Target, BCL2 like 15 from Accipitrinae: MATFEEQTACVVKALFSDLLSEDESECRSLETDSGEPMQLAGDPPTRFDPVVVASRLRQMGDQCNMDFERVSSEALAQVLKGKMEKFGAAVDSLSRSWSDQNPEMVYERVFLSVSVKLLMYVAKKVPAMVHPNQLIKVINGNFRVRNYIEACGGWENLDN

Starting minibinder: SEELMEDMREFIYLLAELFLLIDRYEQQPGSKELMRQIMSTLLRIFSVMSRIVDRAAEERAAQ

Folding the sequences together gives this model.
Amino acid sequence: MATFEEQTACVVKALFSDLLSEDESECRSLETDSGEPMQLAGDPPTRFDPVVVASRLRQMGDQCNMDFERVSSEALAQVLKGKMEKFGAAVDSLSRSWSDQNPEMVYERVFLSVSVKLLMYVAKKVPAMVHPNQLIKVINGNFRVRNYIEACGGWENLDN
Amino acid sequence: SEELMEDMREFIYLLAELFLLIDRYEQQPGSKELMRQIMSTLLRIFSVMSRIVDRAAEERAAQ
């Protein structure tokens, strides 16, 4: 029986594996002796498949109502124009828009969605920076996020 | 709550800072100083997000 923390590690590593493996040659990235074929261990425990859960997390991140690209574009425009005071008003407007779009907001789910979206964005732009341990620590270090996932019935039932 | 809204503002401010640092990194790929600043900003963002979740849960429990 895998602990929650072990399941979190498996899910996060699956999430990052497609990004890192597809961008790098297999010969360059990993030693074969640590990368045992997982087809035996990964054959369905019918309810927990880290690859499926990782896909759901990616979908949750894609559905996030937070306007990351708009915030970055507005920040760049204000910095380039030397008008950092107007950025404060933009922050207030984005905060209000976020709250209005999610009036029944479950902050634990938002935390997951935003964390995934943020790290996928950073992985795209700065691949050398991203390490799955960062997200693993973030999730495992927040009891309220853990309790939310467990209340949903575990990682396998998240987003159901 | 005013505290939750202040945390959300800080979160958005840190996001903007992160995106500006990443933009600079794309102009100077491989800069170890920019990588350090990006890492520091990322860690701060996760700390603020964790505080937002904790504060929201406390407010929910008080109702």

All structures and outcomes here are computed predictions, and none has been checked by experiment.

## Variant 1: Arg9Gln, Tyr25Val

Q: In the starting design, our first reference, binder Arg9 touches target Val91 and forms a salt bridge with Asp92, while binder Tyr25 rests on target Val126. What do Arg9Gln and Tyr25Val do together?

A: The pair is computed to be unfavorable, and the binder can no longer be placed reliably. Glutamine lacks the charge for a salt bridge and valine has less reach than tyrosine, so either could be responsible.

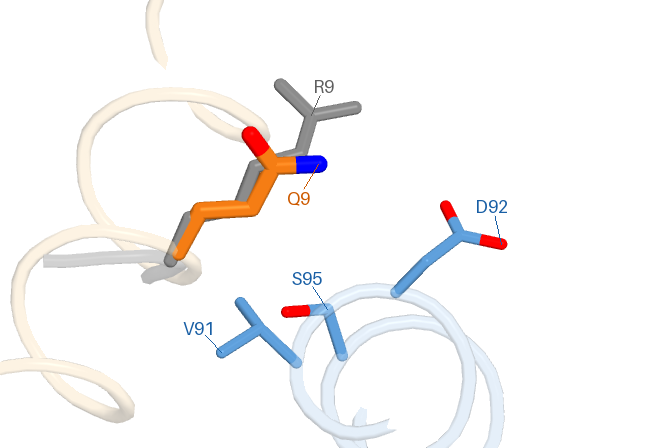
Arg9Gln near target Val91, Asp92 and Ser95, with the old side chain gray, the new one orange and target residues blue. Only one of the repeated predictions is pictured each time, with dashes for its possible hydrogen bonds; the text goes by what most predictions agree on, which may be fewer bonds.

## Variant 2: Tyr13Leu, Leu18Tyr, Leu20Trp

Q: Binder Tyr13 meets target Phe87, binder Leu18 meets target Leu118, and binder Leu20 lies against target Leu76 and Val79. How does the combination of Tyr13Leu, Leu18Tyr and Leu20Trp fare?

A: It is computed to be unfavorable, with no dependable binding arrangement. Aromatic rings may crowd the spaces the leucines occupied, but the edits cannot be judged separately.

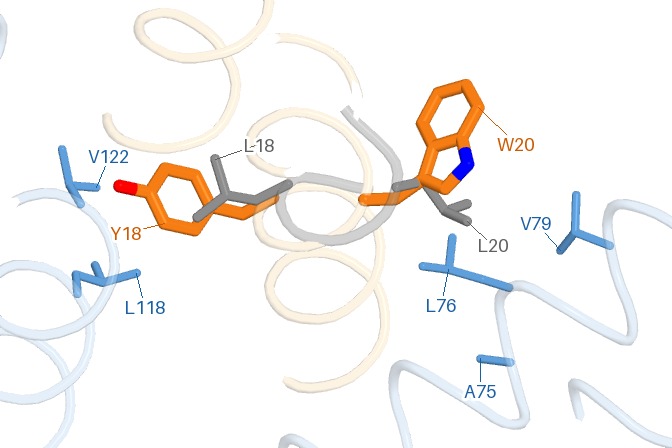
Leu18Tyr and Leu20Trp with target Ala75, Leu76, Val79, Leu118 and Val122.

## Variant 3: Ile12Phe

Q: Binder Ile12, in the first helix, sits against target Val71 and Val91. What follows from Ile12Phe?

A: This edit is computed to be favorable and enters the reference. Phe12 keeps both valines and also reaches target Met66 and Ser95, although binder Phe11 loses touch with target Trp98. The larger ring probably fills a mostly hydrophobic space that isoleucine left partly empty.

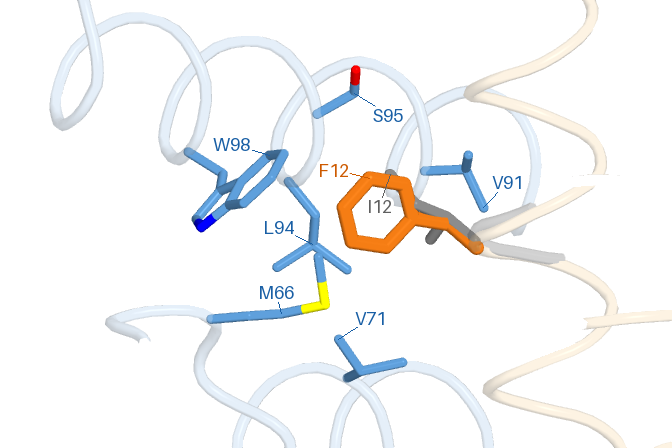
Ile12Phe among target Met66, Val71, Val91, Leu94, Ser95 and Trp98.

## Variant 4: Leu15Met, Glu26Asp

Q: Binder Leu15 contacts target Phe68 and Val71, and binder Glu26 forms a salt bridge with target Lys125. What is the effect of Leu15Met with Glu26Asp?

A: The result is computed to be unfavorable. Met15 trades Val71 for target Leu118, and Asp26 only grazes Lys125. Binder Tyr13 gains target Val79, but binder Ala16 and Ile22 lose target Phe87 and Val126, respectively. Aspartate may be too short for the salt bridge, though the shifted packing could matter as well.

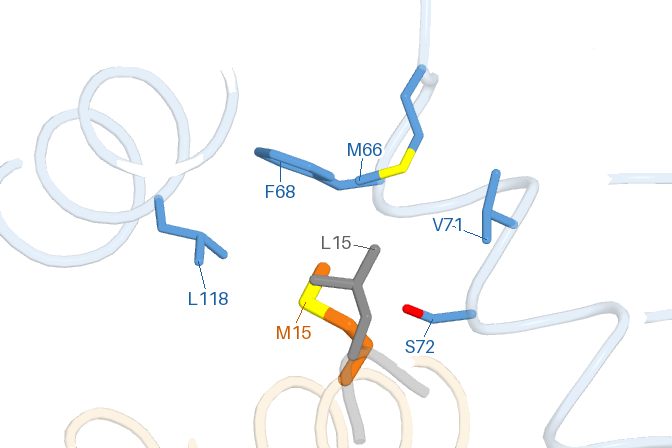
Leu15Met with target Met66, Phe68, Val71, Ser72 and Leu118.

## Variant 5: Met8Ile

Q: Binder Met8 leans on target Trp98. How does Met8Ile compare?

A: Isoleucine is computed to be favorable and is carried forward. It contacts target Ser95 in place of Trp98. A compact, less flexible side chain may settle more easily here, but the contacts alone do not explain the gain.

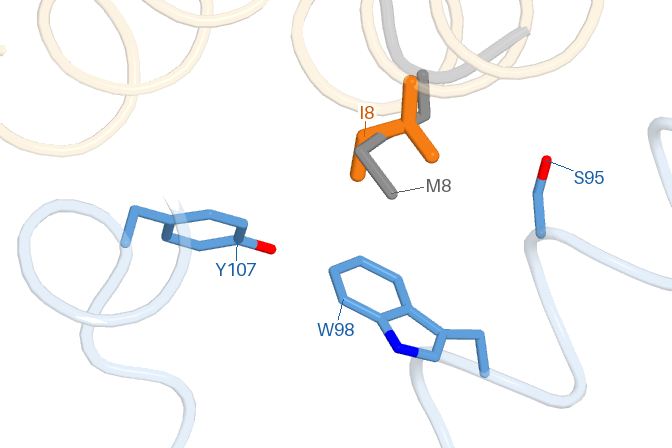
Met8Ile beside target Ser95, Trp98 and Tyr107.

## Variant 6: Glu26Lys

Q: Binder Glu26 still pairs with target Lys125. What happens when Glu26Lys reverses its charge?

A: The reversal is computed to be strongly unfavorable. Lys26 finds no lasting partner on the target, and binder Phe12 loses target Val71. The likely cause is that an attraction to Lys125 gives way to a positive charge that must avoid it.

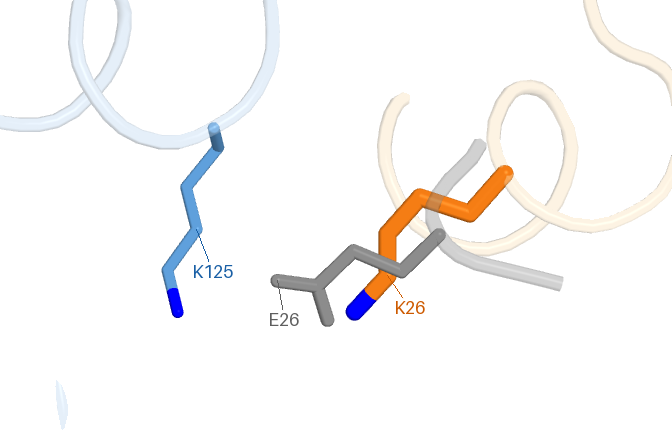
Glu26Lys and target Lys125.

## Variant 7: Phe46Leu

Q: In the binder's second helix, Phe46 covers target Ser115, Leu119 and Val138. What does Phe46Leu do?

A: The edit is computed to be unfavorable. Leu46 retains only Val138, while binder Met5 picks up target Ser99 elsewhere. Leucine is hydrophobic too, but seems too small to span the patch that the ring covers.

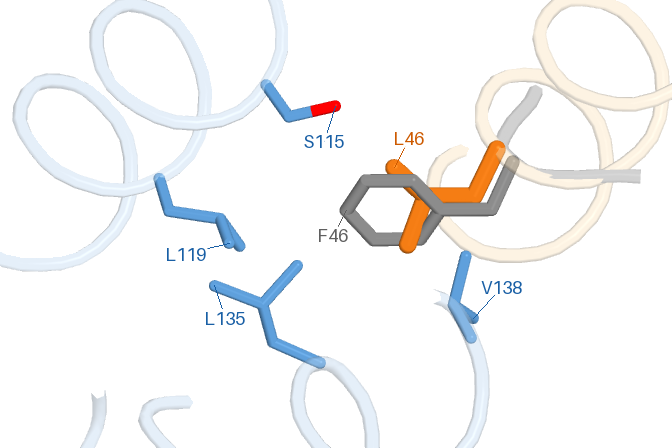
Phe46Leu with target Ser115, Leu119, Leu135 and Val138.

## Variant 8: Arg9Lys, Met39Arg

Q: Binder Arg9 lies against target Val91 and Asp92, forming a salt bridge with the latter, and binder Met39 touches target Met129 and Gln134. What comes of Arg9Lys plus Met39Arg?

A: Together they are computed to be favorable, and both join the reference. Lys9 preserves the salt bridge, but leaves Val91 and lies near the like-charged target Arg96. Arg39 keeps only Met129, and binder Leu20 loses target Leu76. These contacts offer no clear reason for the improvement, and neither edit can be credited alone.

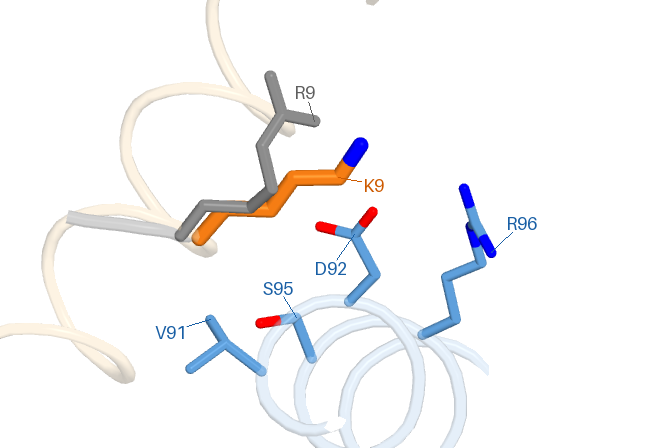
Arg9Lys near target Val91, Asp92, Ser95 and Arg96.

## Variant 9: Tyr13Asp

Q: Binder Tyr13 now rests on target Phe87 and Val91. How does the design respond to Tyr13Asp?

A: Aspartate is computed to be unfavorable. It hardly reaches either target residue. A short, charged side chain prefers water and probably makes a poor cover for this nonpolar surface.

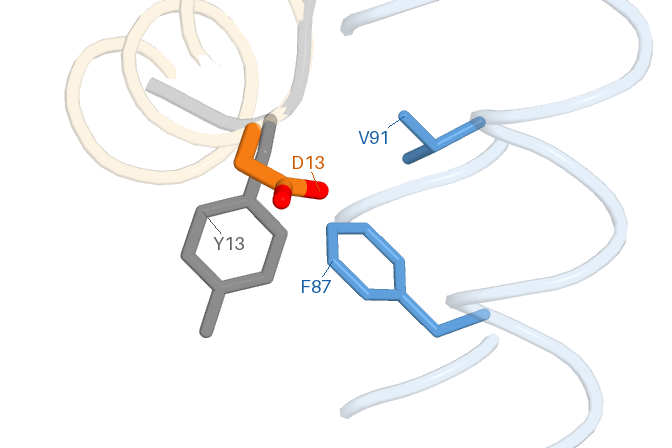
Tyr13Asp beside target Phe87 and Val91.

## Variant 10: Val53Phe, Ala57Gln

Q: Binder Val53 nestles among target Tyr107, Glu108, Phe111 and Val145, and binder Ala57 touches target Arg144. What results from Val53Phe with Ala57Gln?

A: This variant is computed to be strongly unfavorable, and its position on the target becomes uncertain. Both edits add bulk where small side chains already reach the target, so crowding at either site is plausible.

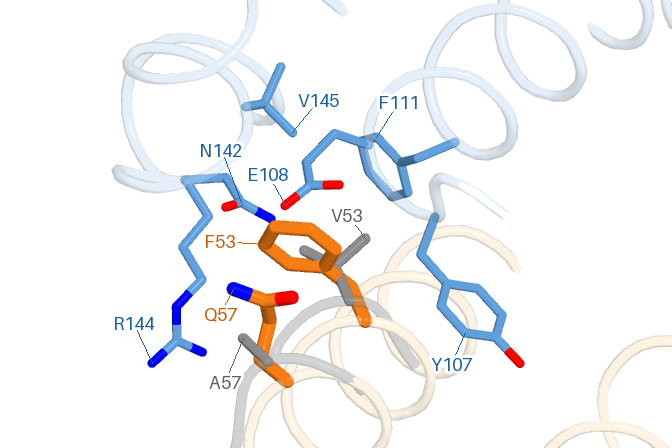
Val53Phe and Ala57Gln with target Tyr107, Glu108, Phe111, Asn142, Arg144 and Val145.

## Variant 11: Leu15Lys, Glu26His, Phe46Pro

Q: Binder Leu15 contacts target Phe68 and Val71, binder Glu26 pairs with target Lys125, and binder Phe46 covers target Ser115, Leu119 and Val138. What do Leu15Lys, Glu26His and Phe46Pro do?

A: The combination is computed to be strongly unfavorable, and no trustworthy complex emerges. Any of the edits could contribute: lysine brings charge to a hydrophobic site, histidine removes the negative partner of Lys125, and proline both removes the ring and tends to disrupt helices.

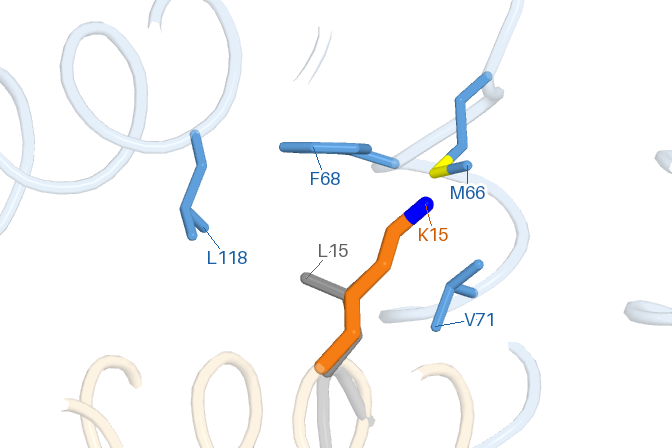
Leu15Lys, overlaid on the earlier design's pose, with target Met66, Phe68, Val71 and Leu118.

## Variant 12: Phe19Met, Ala57Glu

Q: Binder Phe19 fits against target Phe68, Val71, Ser72 and Tyr121, while binder Ala57 adjoins target Arg144. How do Phe19Met and Ala57Glu fare?

A: Their joint effect is computed to be strongly unfavorable. Met19 loses Val71. Glu57 still touches Arg144 but comes close to the negative target Glu108, and binder Asp54 loses a hydrogen bond to target Asn142. Reduced aromatic packing, charge repulsion or both may be responsible.

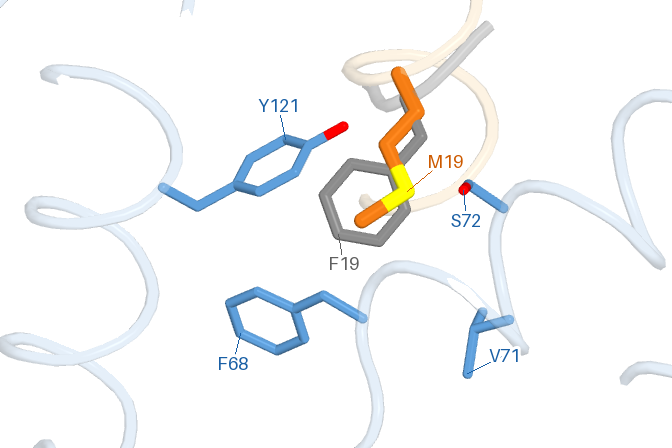
Phe19Met among target Phe68, Val71, Ser72 and Tyr121.

## Variant 13: Met35Leu, Ile45Val

Q: Binder Met35 touches target Met129, and binder Ile45 touches target Leu118. What is the outcome of Met35Leu with Ile45Val?

A: The pair is computed to be roughly neutral, so the reference stands. Leu35 keeps Met129, while Val45 only brushes Leu118. Binder Phe19 gains Leu118 and binder Leu20 regains target Leu76, which may offset the reduced packing at position 45.

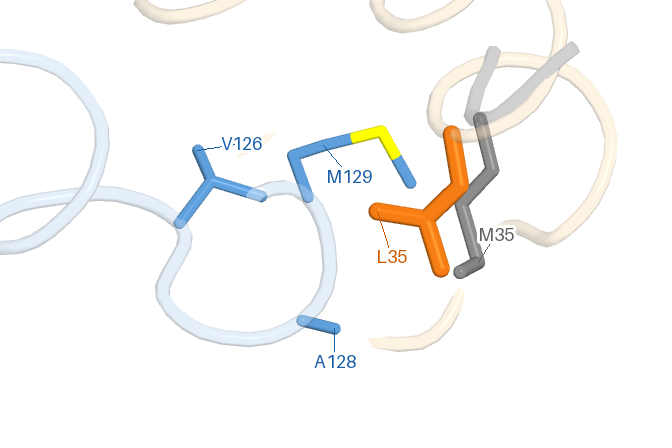
Met35Leu near target Val126, Ala128 and Met129.

## Variant 14: Met35Glu, Ile52Ala

Q: Binder Met35 remains against target Met129, and binder Ile52 rests on target Tyr107. What about Met35Glu together with Ile52Ala?

A: This pairing is computed to be favorable, and the reference takes both edits. Glu35 maintains the Met129 contact, whereas Ala52 scarcely meets Tyr107. The contacts do not account for the gain. Alanine's preference for helices might help, as might a charge facing water, but neither edit is tested alone.

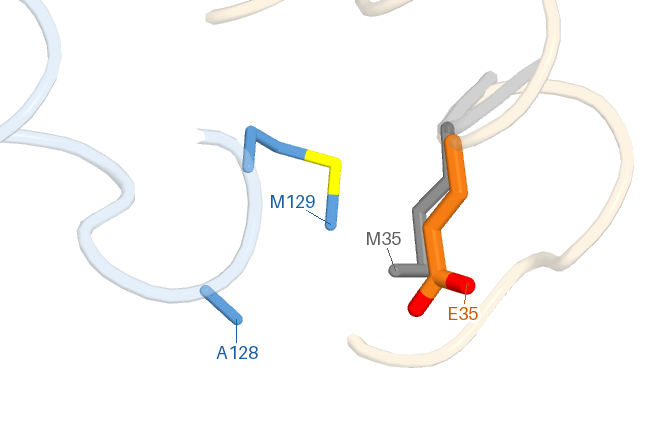
Met35Glu beside target Ala128 and Met129.

## Variant 15: Ala16Val

Q: Binder Ala16 touches target Phe87. What does Ala16Val bring?

A: On its own, it is computed to be unfavorable. Val16 keeps Phe87 and adds target Ala75 and Leu76, while binder Leu20 shifts from Ala75 to Leu76. The added contacts do not explain the setback, though valine's branched shape may fit awkwardly among its present neighbors.

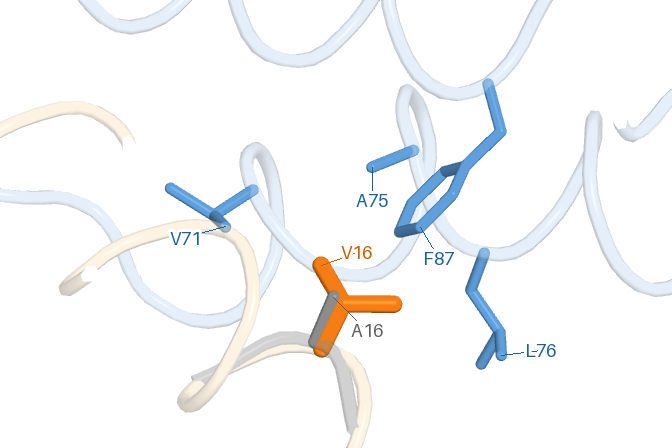
Ala16Val with target Val71, Ala75, Leu76 and Phe87.

## Variant 16: Leu4Ile, Tyr13Ile, Ala16Val

Q: Binder Leu4 meets target Tyr107, binder Tyr13 meets target Phe87 and Val91, and binder Ala16 also meets Phe87. What happens with Leu4Ile, Tyr13Ile and Ala16Val combined?

A: The set is computed to be favorable and becomes the reference. Both isoleucines keep their predecessors' contacts, Val16 again adds target Ala75 and Leu76, and binder Leu20 shifts as before. Binder Phe19 loses target Ser72, and binder Lys9 no longer lies against target Asp92, though their salt bridge persists.

Since Ala16Val alone is unfavorable, the gain appears to require one or both isoleucines. The smaller Ile13, a helical turn away, may make room for Val16.

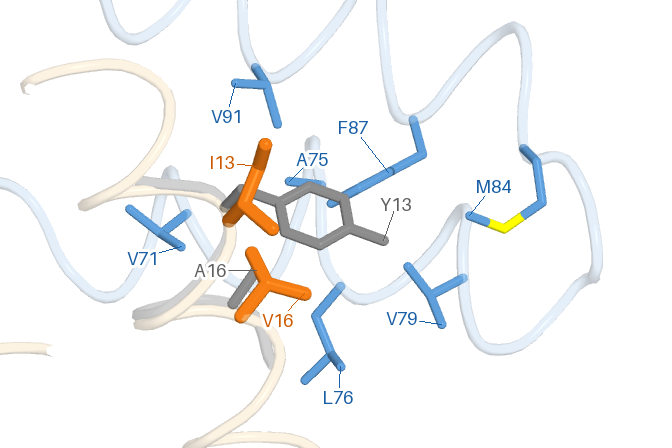
Ala16Val and Tyr13Ile with target Val71, Ala75, Leu76, Val79, Met84, Phe87 and Val91.

## The final design

Variant 16 is the best overall. It is computed to be far more favorable than the start, with a confidently predicted interface, and carries Leu4Ile, Met8Ile, Arg9Lys, Ile12Phe, Tyr13Ile, Ala16Val, Met35Glu, Met39Arg and Ile52Ala.

Final sequence: SEEIMEDIKEFFILLVELFLLIDRYEQQPGSKELERQIRSTLLRIFSVMSRAVDRAAEERAAQ

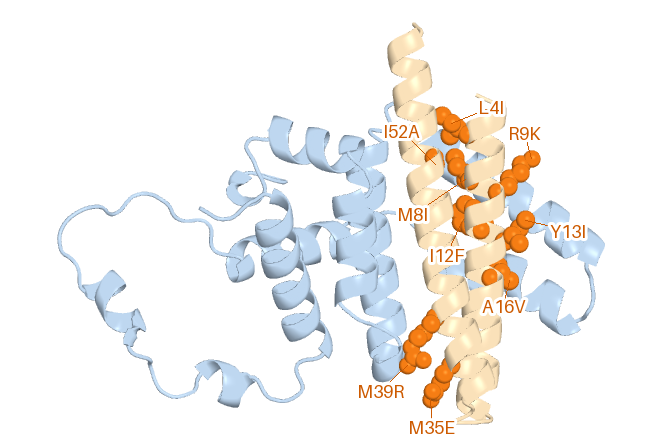
The final complex, with the target pale blue, the binder pale orange and side chains that differ from the start as orange spheres.

## What the target wants

The predictions favor a hydrophobic core presented by both binder helices. Phenylalanine suits position 12, which finally contacts target Met66, Val71, Leu94, Ser95 and Trp98, and position 46, over target Ser115, Leu119 and Val138. Isoleucine is preferred to methionine at 8, and position 13 suits a nonpolar side chain facing target Phe87 and Val91. Binder Leu15 and Phe19, against target Phe68 and Val71, and the small Val53 and Ala57 also appear worth keeping, although the evidence comes from combined edits.

Around this core, the predictions favor complementary charges: glutamate at binder position 26 for target Lys125, and a positive side chain at 9 for target Asp92. Binder Ser50, Asp54 and Arg60 add polar links to target Asn142, Arg144 and Glu108, but are never varied. Binder positions 35 and 39 tolerate charge, and 52 tolerates alanine.

The predictions advise against lysine at binder position 26, aspartate at 13, a smaller side chain at 46, and valine at 16 without its accompanying edits. Less certainly, they also discourage charge at 15 and added bulk at 53 or 57.